The binder, an antibody Fv, covered a mostly helical surface on a DUF7417 domain-containing protein from unclassified Caudoviricetes. That surface ran from a hydrophobic patch on the N-terminal helix, across a central stretch rich in glycine and glutamine, to a second hydrophobic patch near the C-terminus. Every structure and binding effect described here was computed, and none was measured.

Target sequence: MSDVVDKIIAFENDELGDDETIALFQELIDSGQVWHMQGAYGRSAVRLANAGLCTLPEPYRAVSVAARG

Starting binder: VH: QVQLKQSDAELVKPGASVKISCKASGYTFTVNYVHWVKQKPEQGLDWIGYIFSNGSLIKYNEKFKDKVTLTADKSSSTASMHLNSLTSEDSAVYFCKRFDGGQVYWGQGTTLTVSS VL: DILMTQSHKFMSTSVGDRVSITCKASQDVDFFLAWYQQKPGRSPKVLIYSASIRQTGVPDRFTGSGSGTDFTLTISNVQSEDLTDYFCQQSDEEPLTFGVGTKLELK

Folding the sequences together gives this model.
Amino acid sequence: MSDVVDKIIAFENDELGDDETIALFQELIDSGQVWHMQGAYGRSAVRLANAGLCTLPEPYRAVSVAARG
Amino acid sequence: QVQLKQSDAELVKPGASVKISCKASGYTFTVNYVHWVKQKPEQGLDWIGYIFSNGSLIKYNEKFKDKVTLTADKSSSTASMHLNSLTSEDSAVYFCKRFDGGQVYWGQGTTLTVSS
Amino acid sequence: DILMTQSHKFMSTSVGDRVSITCKASQDVDFFLAWYQQKPGRSPKVLIYSASIRQTGVPDRFTGSGSGTDFTLTISNVQSEDLTDYFCQQSDEEPLTFGVGTKLELK
């Protein structure tokens, strides 16, 4: 069984492929957790969203646009 | 829509232990961080730590690691904080805090009074 | 630990005024900054998170700005119910830390 905790551990151990990493961050974004973990996670989420790989919900889309510009 | 209901105020003697609970309802995401915060009137707010609502991932502020034990039970949607070896320094209001869809929700607070 | 400094413990204002409450971090916290309102005997209520995003249901008169180390909560058209405590919190680095708060009082 792969819950979000197991995915975080696998990510930290460099055991996730690209698609799995994107899926993990999308799950963390959707739950809102990514903004309240270490800041490195939030920065990565913005980076993935700017690359078109993850989708930020409202109102976080405003943060993503501001970071680009 | 998300609601966090905490257990009632506690009045306890020094040296005792207490368990403060936080029950969640109305959320969109079933597994999420539950944070705990201590507030003393003169000293502001201290972050205690967090636990995933399924009980698995736990992190403590080093300041509280020997005082506090966090647990969570997904089936009852309840996170709990156990404080041991209580002293007057533990008298405070304790809050749980959670996130859903990027929004922040706080419990109503639980007042703990440690009095001889 | 990241120290969050709110330089004014008290600020006086009048209903209808515009007031700005500041928060300074001891190191760069990017945009990982929240603002809370707290009335006596009540739980904190989040107003702003990620430096500038309003929580659902928070009136437009509350605006967050800044990034890095310097952050501002601005309240336009102050209402009587706004005369209470405000504090910031960084979430960039553990342990999460809070400012000691600014109490907004009637002039």

Numbering is sequential along each chain. Residues marked heavy or light belong to the binder, and all others to the target. At the start, the heavy chain lay over Val5, Ile8 and parts of the stretch from Ser31 to Met37, while the light chain covered Trp35, Gly39, Gly42, Arg43, Pro59, Tyr60 and Val63. Each mutant was built on the incumbent, the best design up to that point, and compared with it.

Light S91N was predicted to improve affinity for the target. The serine in CDR-L3 had only grazed Met37, Gln38 and Gly39. Asparagine hydrogen-bonded to the backbone of Trp35 and Met37, and its own backbone bonded to that of Gly39. The longer amide probably reached main-chain groups that serine could not. Light Tyr49 also gained a hydrogen bond to Tyr60, and this mutant became the incumbent.

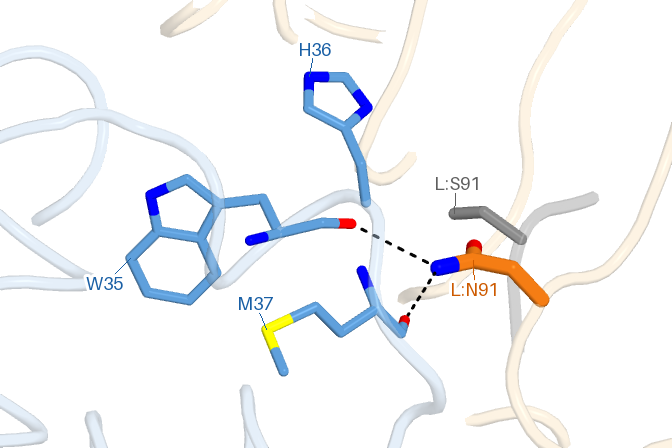
Light S91N beside Trp35, His36 and Met37, with the old side chain in gray, the new one in orange and target residues in blue. Each close-up shows one of several predicted models, with close polar atoms joined by dashes; only those that persist from model to model count as bonds in the text.

Light D92S seemed, in the model, to diminish affinity. The aspartate had formed a salt bridge with Arg43 and a main-chain hydrogen bond with Gly39. Serine was left with a backbone hydrogen bond to Arg43. New contacts from light Phe31 to Val46 and Ser64, and from light Ser67 to Ala67, apparently did not make up for the lost charge pair, so the aspartate stayed.

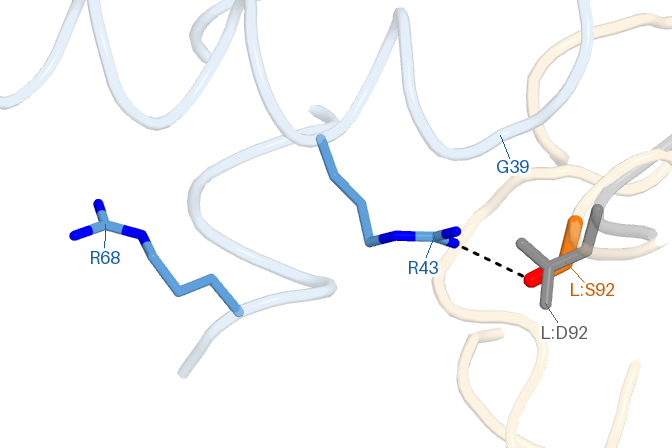
Light D92S with Gly39, Arg43 and Arg68 of the target.

Introduced into this binder, light E94Y was a predicted improvement for binding. Glutamate at this CDR-L3 position had hardly reached Gln38, whereas tyrosine rested against it. A flat ring can cover a glutamine side chain without burying a charge, which may explain the gain. The tyrosine was carried forward.

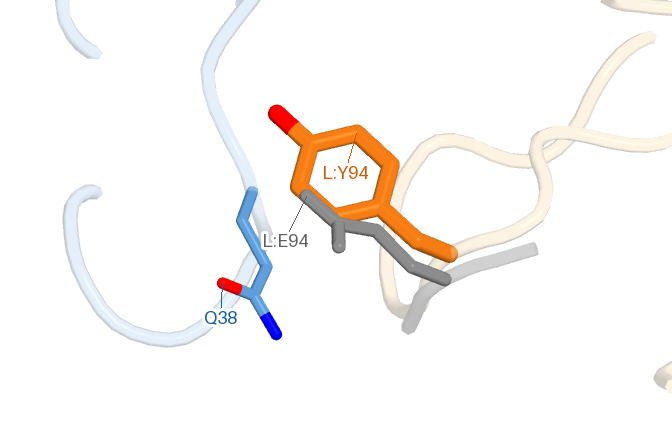
Light E94Y next to the target's Gln38.

With light Y94R, the binder was expected to bind the target far worse. Arginine exchanged the ring's packing against Gln38 for a hydrogen bond to it, and contacts appeared between heavy Phe99 and Gly32 and between light Ile53 and Tyr60. With both charged residues faring worse than tyrosine, this spot seemed to value a broad neutral surface over a polar link. The incumbent stood.

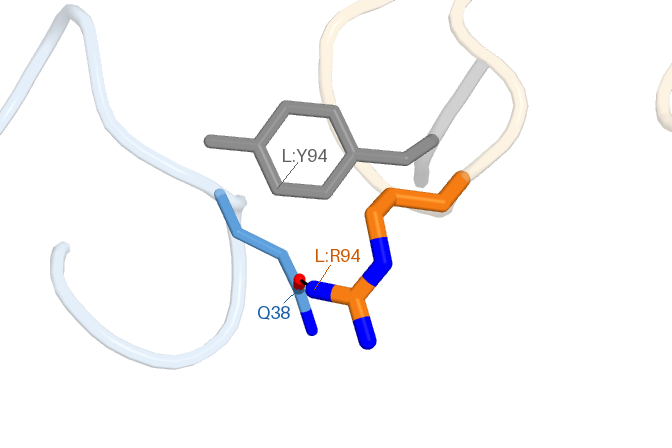
Light Y94R and the target's Gln38.

Light F31W, when placed in the incumbent, left predicted binding about where it was. The phenylalanine in CDR-L1 had lain against Trp35, Val63 and Ala67. Tryptophan kept Val63 but traded the others for Arg43 and Val46. One set of packing partners was apparently as good as the other, and phenylalanine was retained.

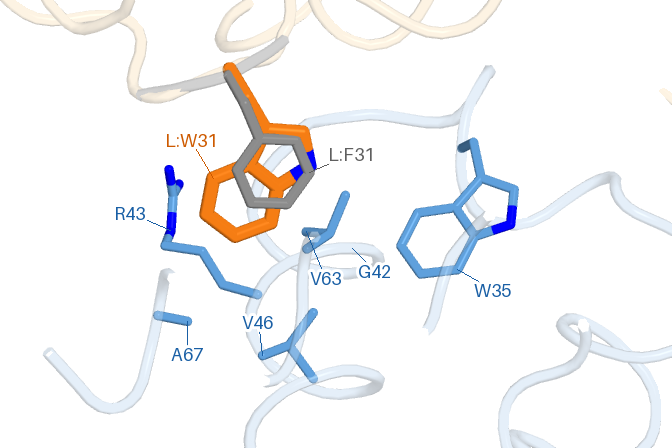
Light F31W among Trp35, Arg43, Val46, Val63 and Ala67.

Heavy T30S was predicted to leave affinity essentially as it was. This CDR-H1 threonine had just brushed Ser31, and serine made no lasting contact. Heavy Phe29 settled against Ser31, and heavy Gly102 gained a backbone hydrogen bond to His36. Losing a methyl group at the rim of the interface seemed to matter little, and the replacement was not kept.

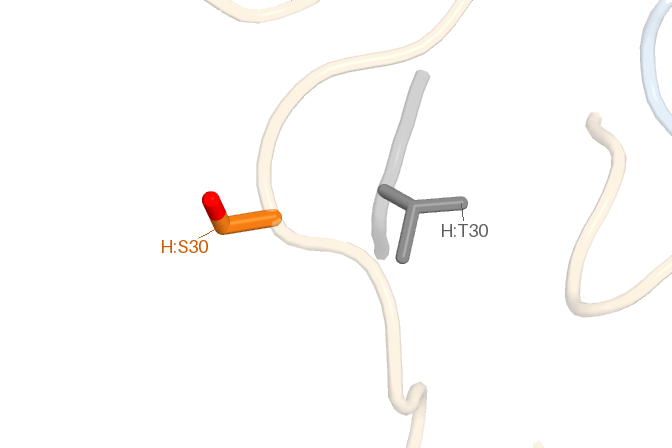
Heavy T30S, with the old binder laid onto the new pose and no target residue near enough to draw.

Heavy N32G and heavy Y33F together appeared to lower the computed affinity. Heavy Asn32 had been in slight contact with Val5 and Gln33, and glycine kept only the touch on Gln33. The ring at heavy position 33 lay against Met37 with or without its hydroxyl, and heavy Phe99 picked up Gly32. These small changes did not clearly explain the loss, although glycine may have loosened CDR-H1. Neither replacement was kept.

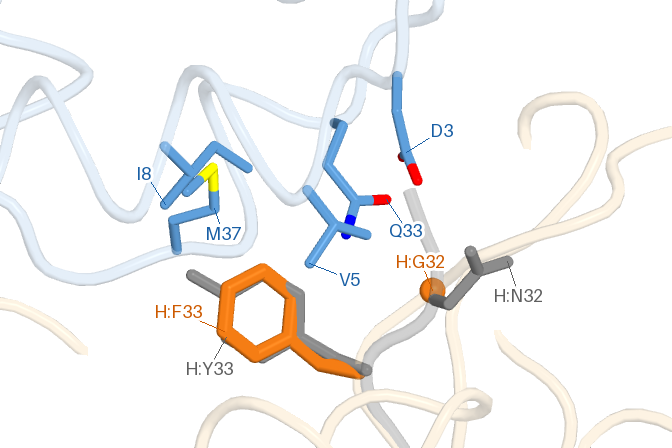
Heavy N32G and Y33F with Asp3, Val5, Ile8, Gln33 and Met37.

Light N91S, a return to the starting residue, was a setback for predicted binding. Serine preserved the main-chain bond with Gly39 but lost the hydrogen bonds to the backbone of Trp35 and Met37. A new backbone hydrogen bond between light Asp92 and Gln38 did not compensate. This supported the idea that the amide side chain itself was useful, and asparagine remained.

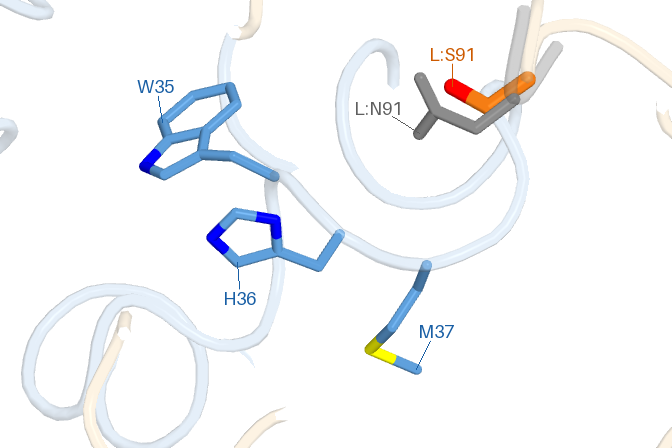
Light N91S beside Trp35, His36 and Met37.

When heavy G101V and light F31D were made together, the binder was expected to bind much worse. In CDR-H3, valine kept the glycine's main-chain bond with Ser31. The light-chain aspartate gave up the ring's contacts with Trp35, Val63 and Ala67 for a salt bridge with Arg68. Uncovering that hydrophobic patch was a plausible cost, but the valine could also have strained its loop, and the effects could not be separated. Both were dropped.

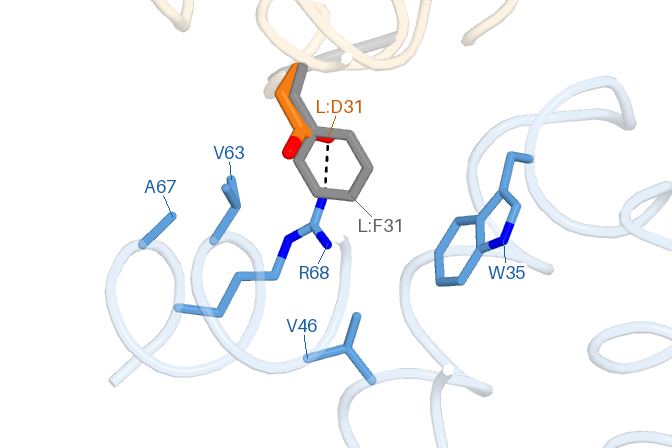
Light F31D with Trp35, Val46, Val63, Ala67 and Arg68.

Heavy L57K and heavy G102N, placed in the incumbent, shifted modelled binding favorably. The leucine in CDR-H2 had made no consistent contact, while lysine lay along Ile9 and formed a salt bridge with Glu12. That suits a hydrocarbon stem ending in a positive charge. Heavy Asn102 lost the glycine's main-chain bond with Ser31 and only skimmed Ser31 and Gly32. Heavy Phe52 also gained Ile9, and light Ile53 gained Tyr60. The lysine offered the more obvious explanation, but neither replacement was tested alone. Both entered the incumbent.

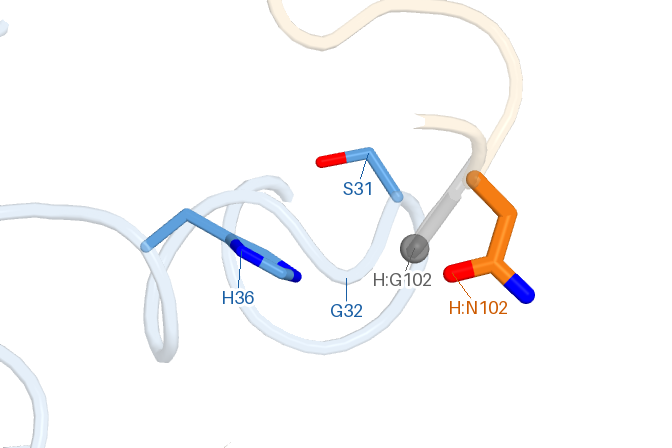
Heavy G102N near Ser31, Gly32 and His36.

Light D92I was predicted to weaken affinity sharply. The mutant could not be placed on the target with any confidence, so its contacts were unknown. Isoleucine could not reproduce the aspartate's salt bridge with Arg43, and its branched, nonpolar side chain may have fitted poorly near Gly39. As with serine, removing the acid was costly, and it stayed.

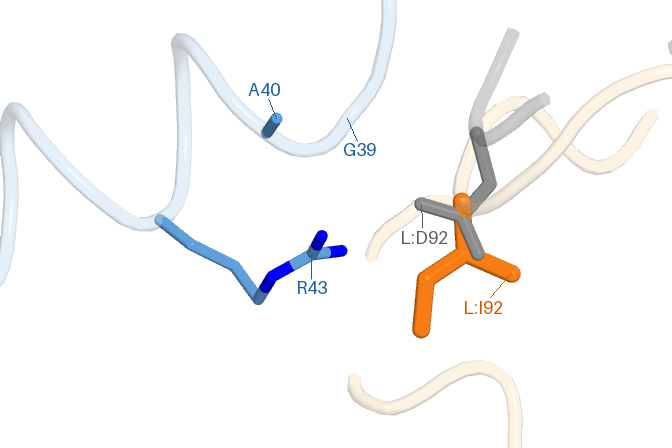
Light D92I with Gly39, Ala40 and Arg43.

Heavy F52Y with light I53R seemed to diminish modelled affinity greatly. The tyrosine kept the phenylalanine's contacts with Val5 and Ile9, added Ile8 and hydrogen-bonded to Glu12. In CDR-L2, arginine replaced the isoleucine's packing against Pro59, Tyr60 and Val63 with a salt bridge to Glu58 and a hydrogen bond to the Pro59 backbone. The lost hydrophobic cover may have outweighed the new polar bonds, though the tyrosine could not be cleared of blame. Neither was adopted.

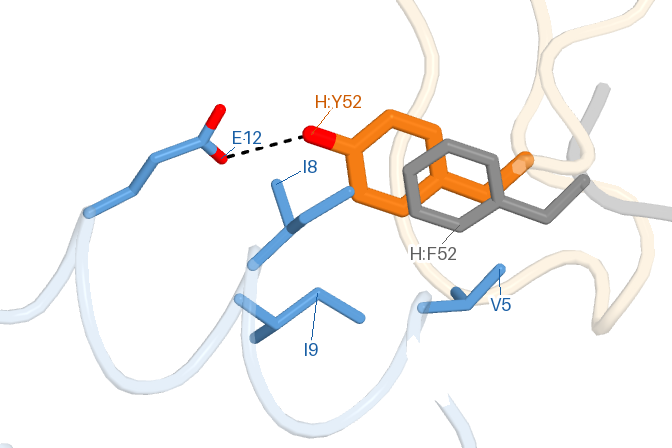
Heavy F52Y against Val5, Ile8, Ile9 and Glu12.

Introduced on its own, light S50T was a predicted setback for binding. The CDR-L2 serine had sat loosely by Trp35, Tyr60 and Val63. Threonine pressed against Trp35, and heavy Gly101 gained a backbone hydrogen bond to His36. The contacts did not account for the loss, though the extra methyl may have crowded the site. Serine was kept.

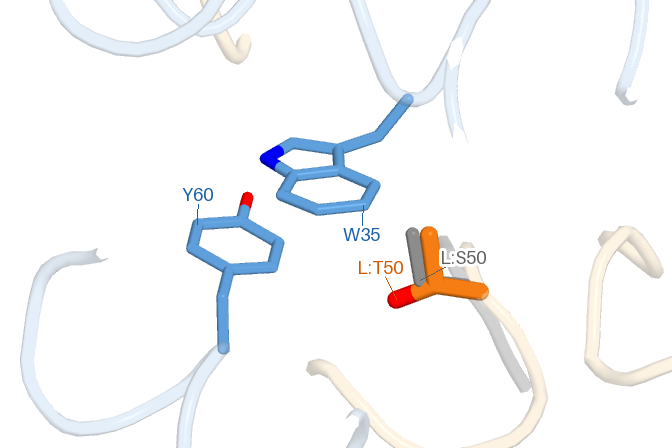
Light S50T with Trp35 and Tyr60.

With heavy V104D and light Y94L, binding was expected to be far worse. Heavy Val104 had only a glancing contact with His36, and aspartate had no stable partner on the target. Leucine still lay against Gln38, as tyrosine had. The smaller surface of leucine or the new charge at the base of CDR-H3 might have been responsible, but the contacts did not settle it. The incumbent was unchanged.

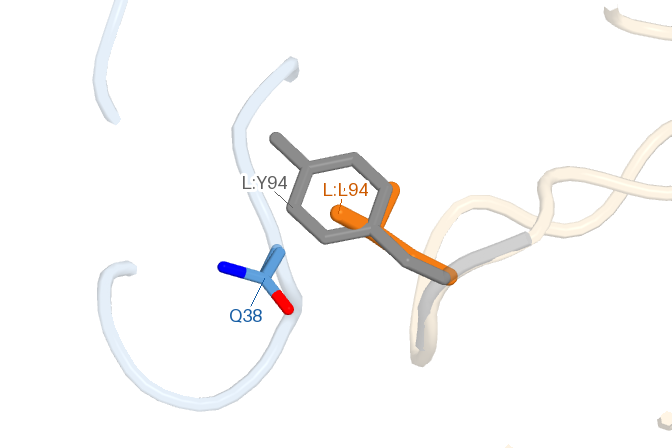
Light Y94L beside the target's Gln38.

Light F32Y, when placed in the incumbent, shifted predicted binding very unfavorably. This CDR-L1 phenylalanine had nestled against Gly39, Gly42 and Arg43. Tyrosine kept the glycine contacts but hydrogen-bonded to the Arg43 backbone in place of packing there. Glycines let a ring come very close to a helix, so there may have been little room for a hydroxyl. The replacement was discarded.

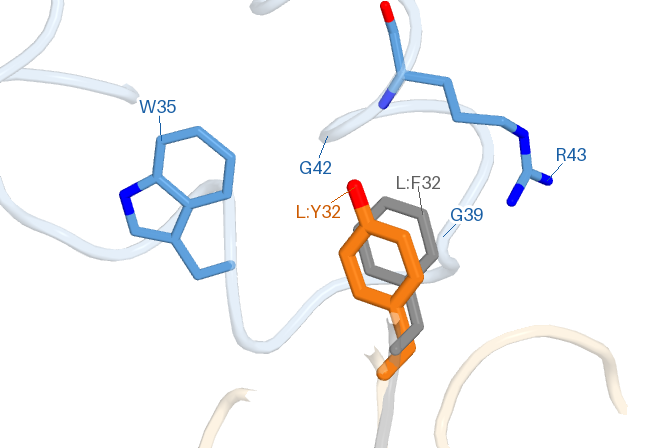
Light F32Y among Trp35, Gly39, Gly42 and Arg43.

Light F32H was predicted to weaken affinity severely. Histidine touched Gly39 and Arg43 and hydrogen-bonded to the Gly39 backbone, but ceded Gly42 to light Phe31, which also reached Val46. The salt bridges from light Asp30 to Arg43 and from heavy Lys74 to Asp3 disappeared, as did the contact of light Ile53 with Pro59. Both polar rings had now fared badly, suggesting a need for phenylalanine's shape and nonpolar character, and it stayed.

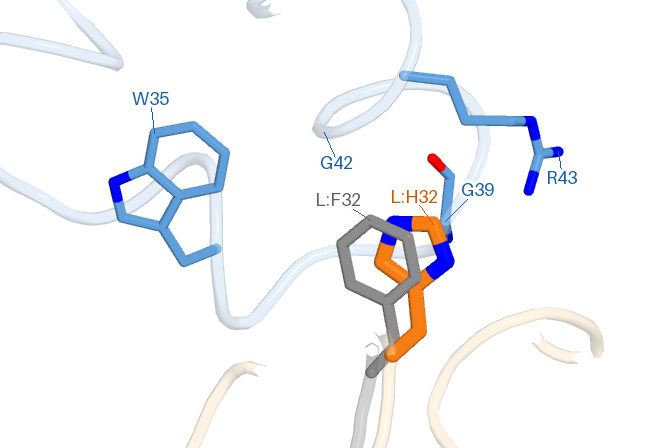
Light F32H among Trp35, Gly39, Gly42 and Arg43.

Heavy N32D and light I53Q together appeared to reduce computed affinity substantially. Heavy Asn32 had hydrogen-bonded to Gln33, whereas aspartate, whose side chain cannot donate such a bond, merely brushed Met1. Heavy Val31 moved into contact with Gln33. The light-chain glutamine kept Tyr60 but lost Pro59 and Val63. Either change could have done the damage, and neither was kept.

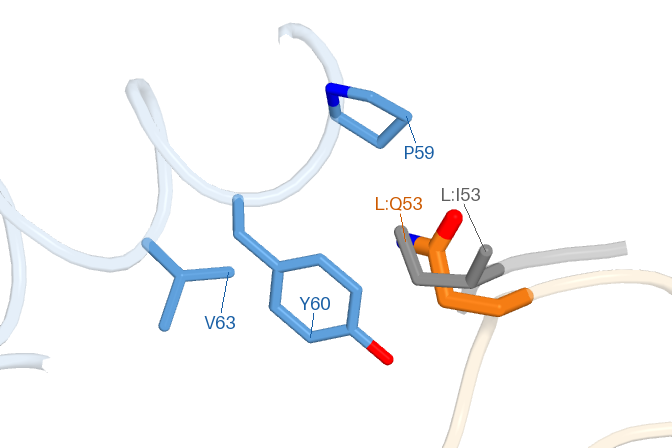
Light I53Q with Pro59, Tyr60 and Val63.

The best design overall carried heavy L57K and G102N with light S91N and E94Y. It was predicted to bind far better than the starting Fv, with a confidently modelled interface.

Final binder: VH: QVQLKQSDAELVKPGASVKISCKASGYTFTVNYVHWVKQKPEQGLDWIGYIFSNGSKIKYNEKFKDKVTLTADKSSSTASMHLNSLTSEDSAVYFCKRFDGNQVYWGQGTTLTVSS VL: DILMTQSHKFMSTSVGDRVSITCKASQDVDFFLAWYQQKPGRSPKVLIYSASIRQTGVPDRFTGSGSGTDFTLTISNVQSEDLTDYFCQQNDEYPLTFGVGTKLELK

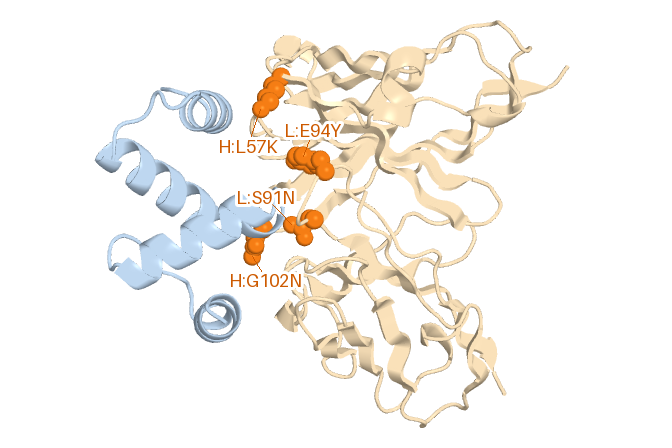
The whole final complex, with the target in pale blue, the binder in pale orange and side chains that differ from the start as orange spheres.

The clearest preferences in the predictions lay in the light chain, against the target's central stretch. They favored an amide at light 91 for the backbone of Trp35 and Met37, an acid at light 92 for Arg43, tyrosine at light 94 over Gln38, and phenylalanine at light 32 against Gly39, Gly42 and Arg43. Light Asp30 also paired with Arg43. On the C-terminal patch, either phenylalanine or tryptophan served at light 31, and serine was preferred to threonine at light 50. Light Ile53 over Pro59, Tyr60 and Val63 looked worth keeping, although it was only replaced in double mutants.

The heavy-chain evidence was less direct. The favored design had heavy Phe52 against Val5 and Ile9, heavy Lys57 and Lys74 paired with Glu12 and Asp3, heavy Asn32 bonded to Gln33, heavy Tyr33 against Met37, and heavy Phe99 over Gly32, Gln33 and His36.

Above all, the predictions argued against removing the acid at light 92, making the ring at light 32 polar, or trading close packing for a new hydrogen bond or salt bridge. Added polar contacts appeared in the favored mutants where the old side chain had been making little or no contact.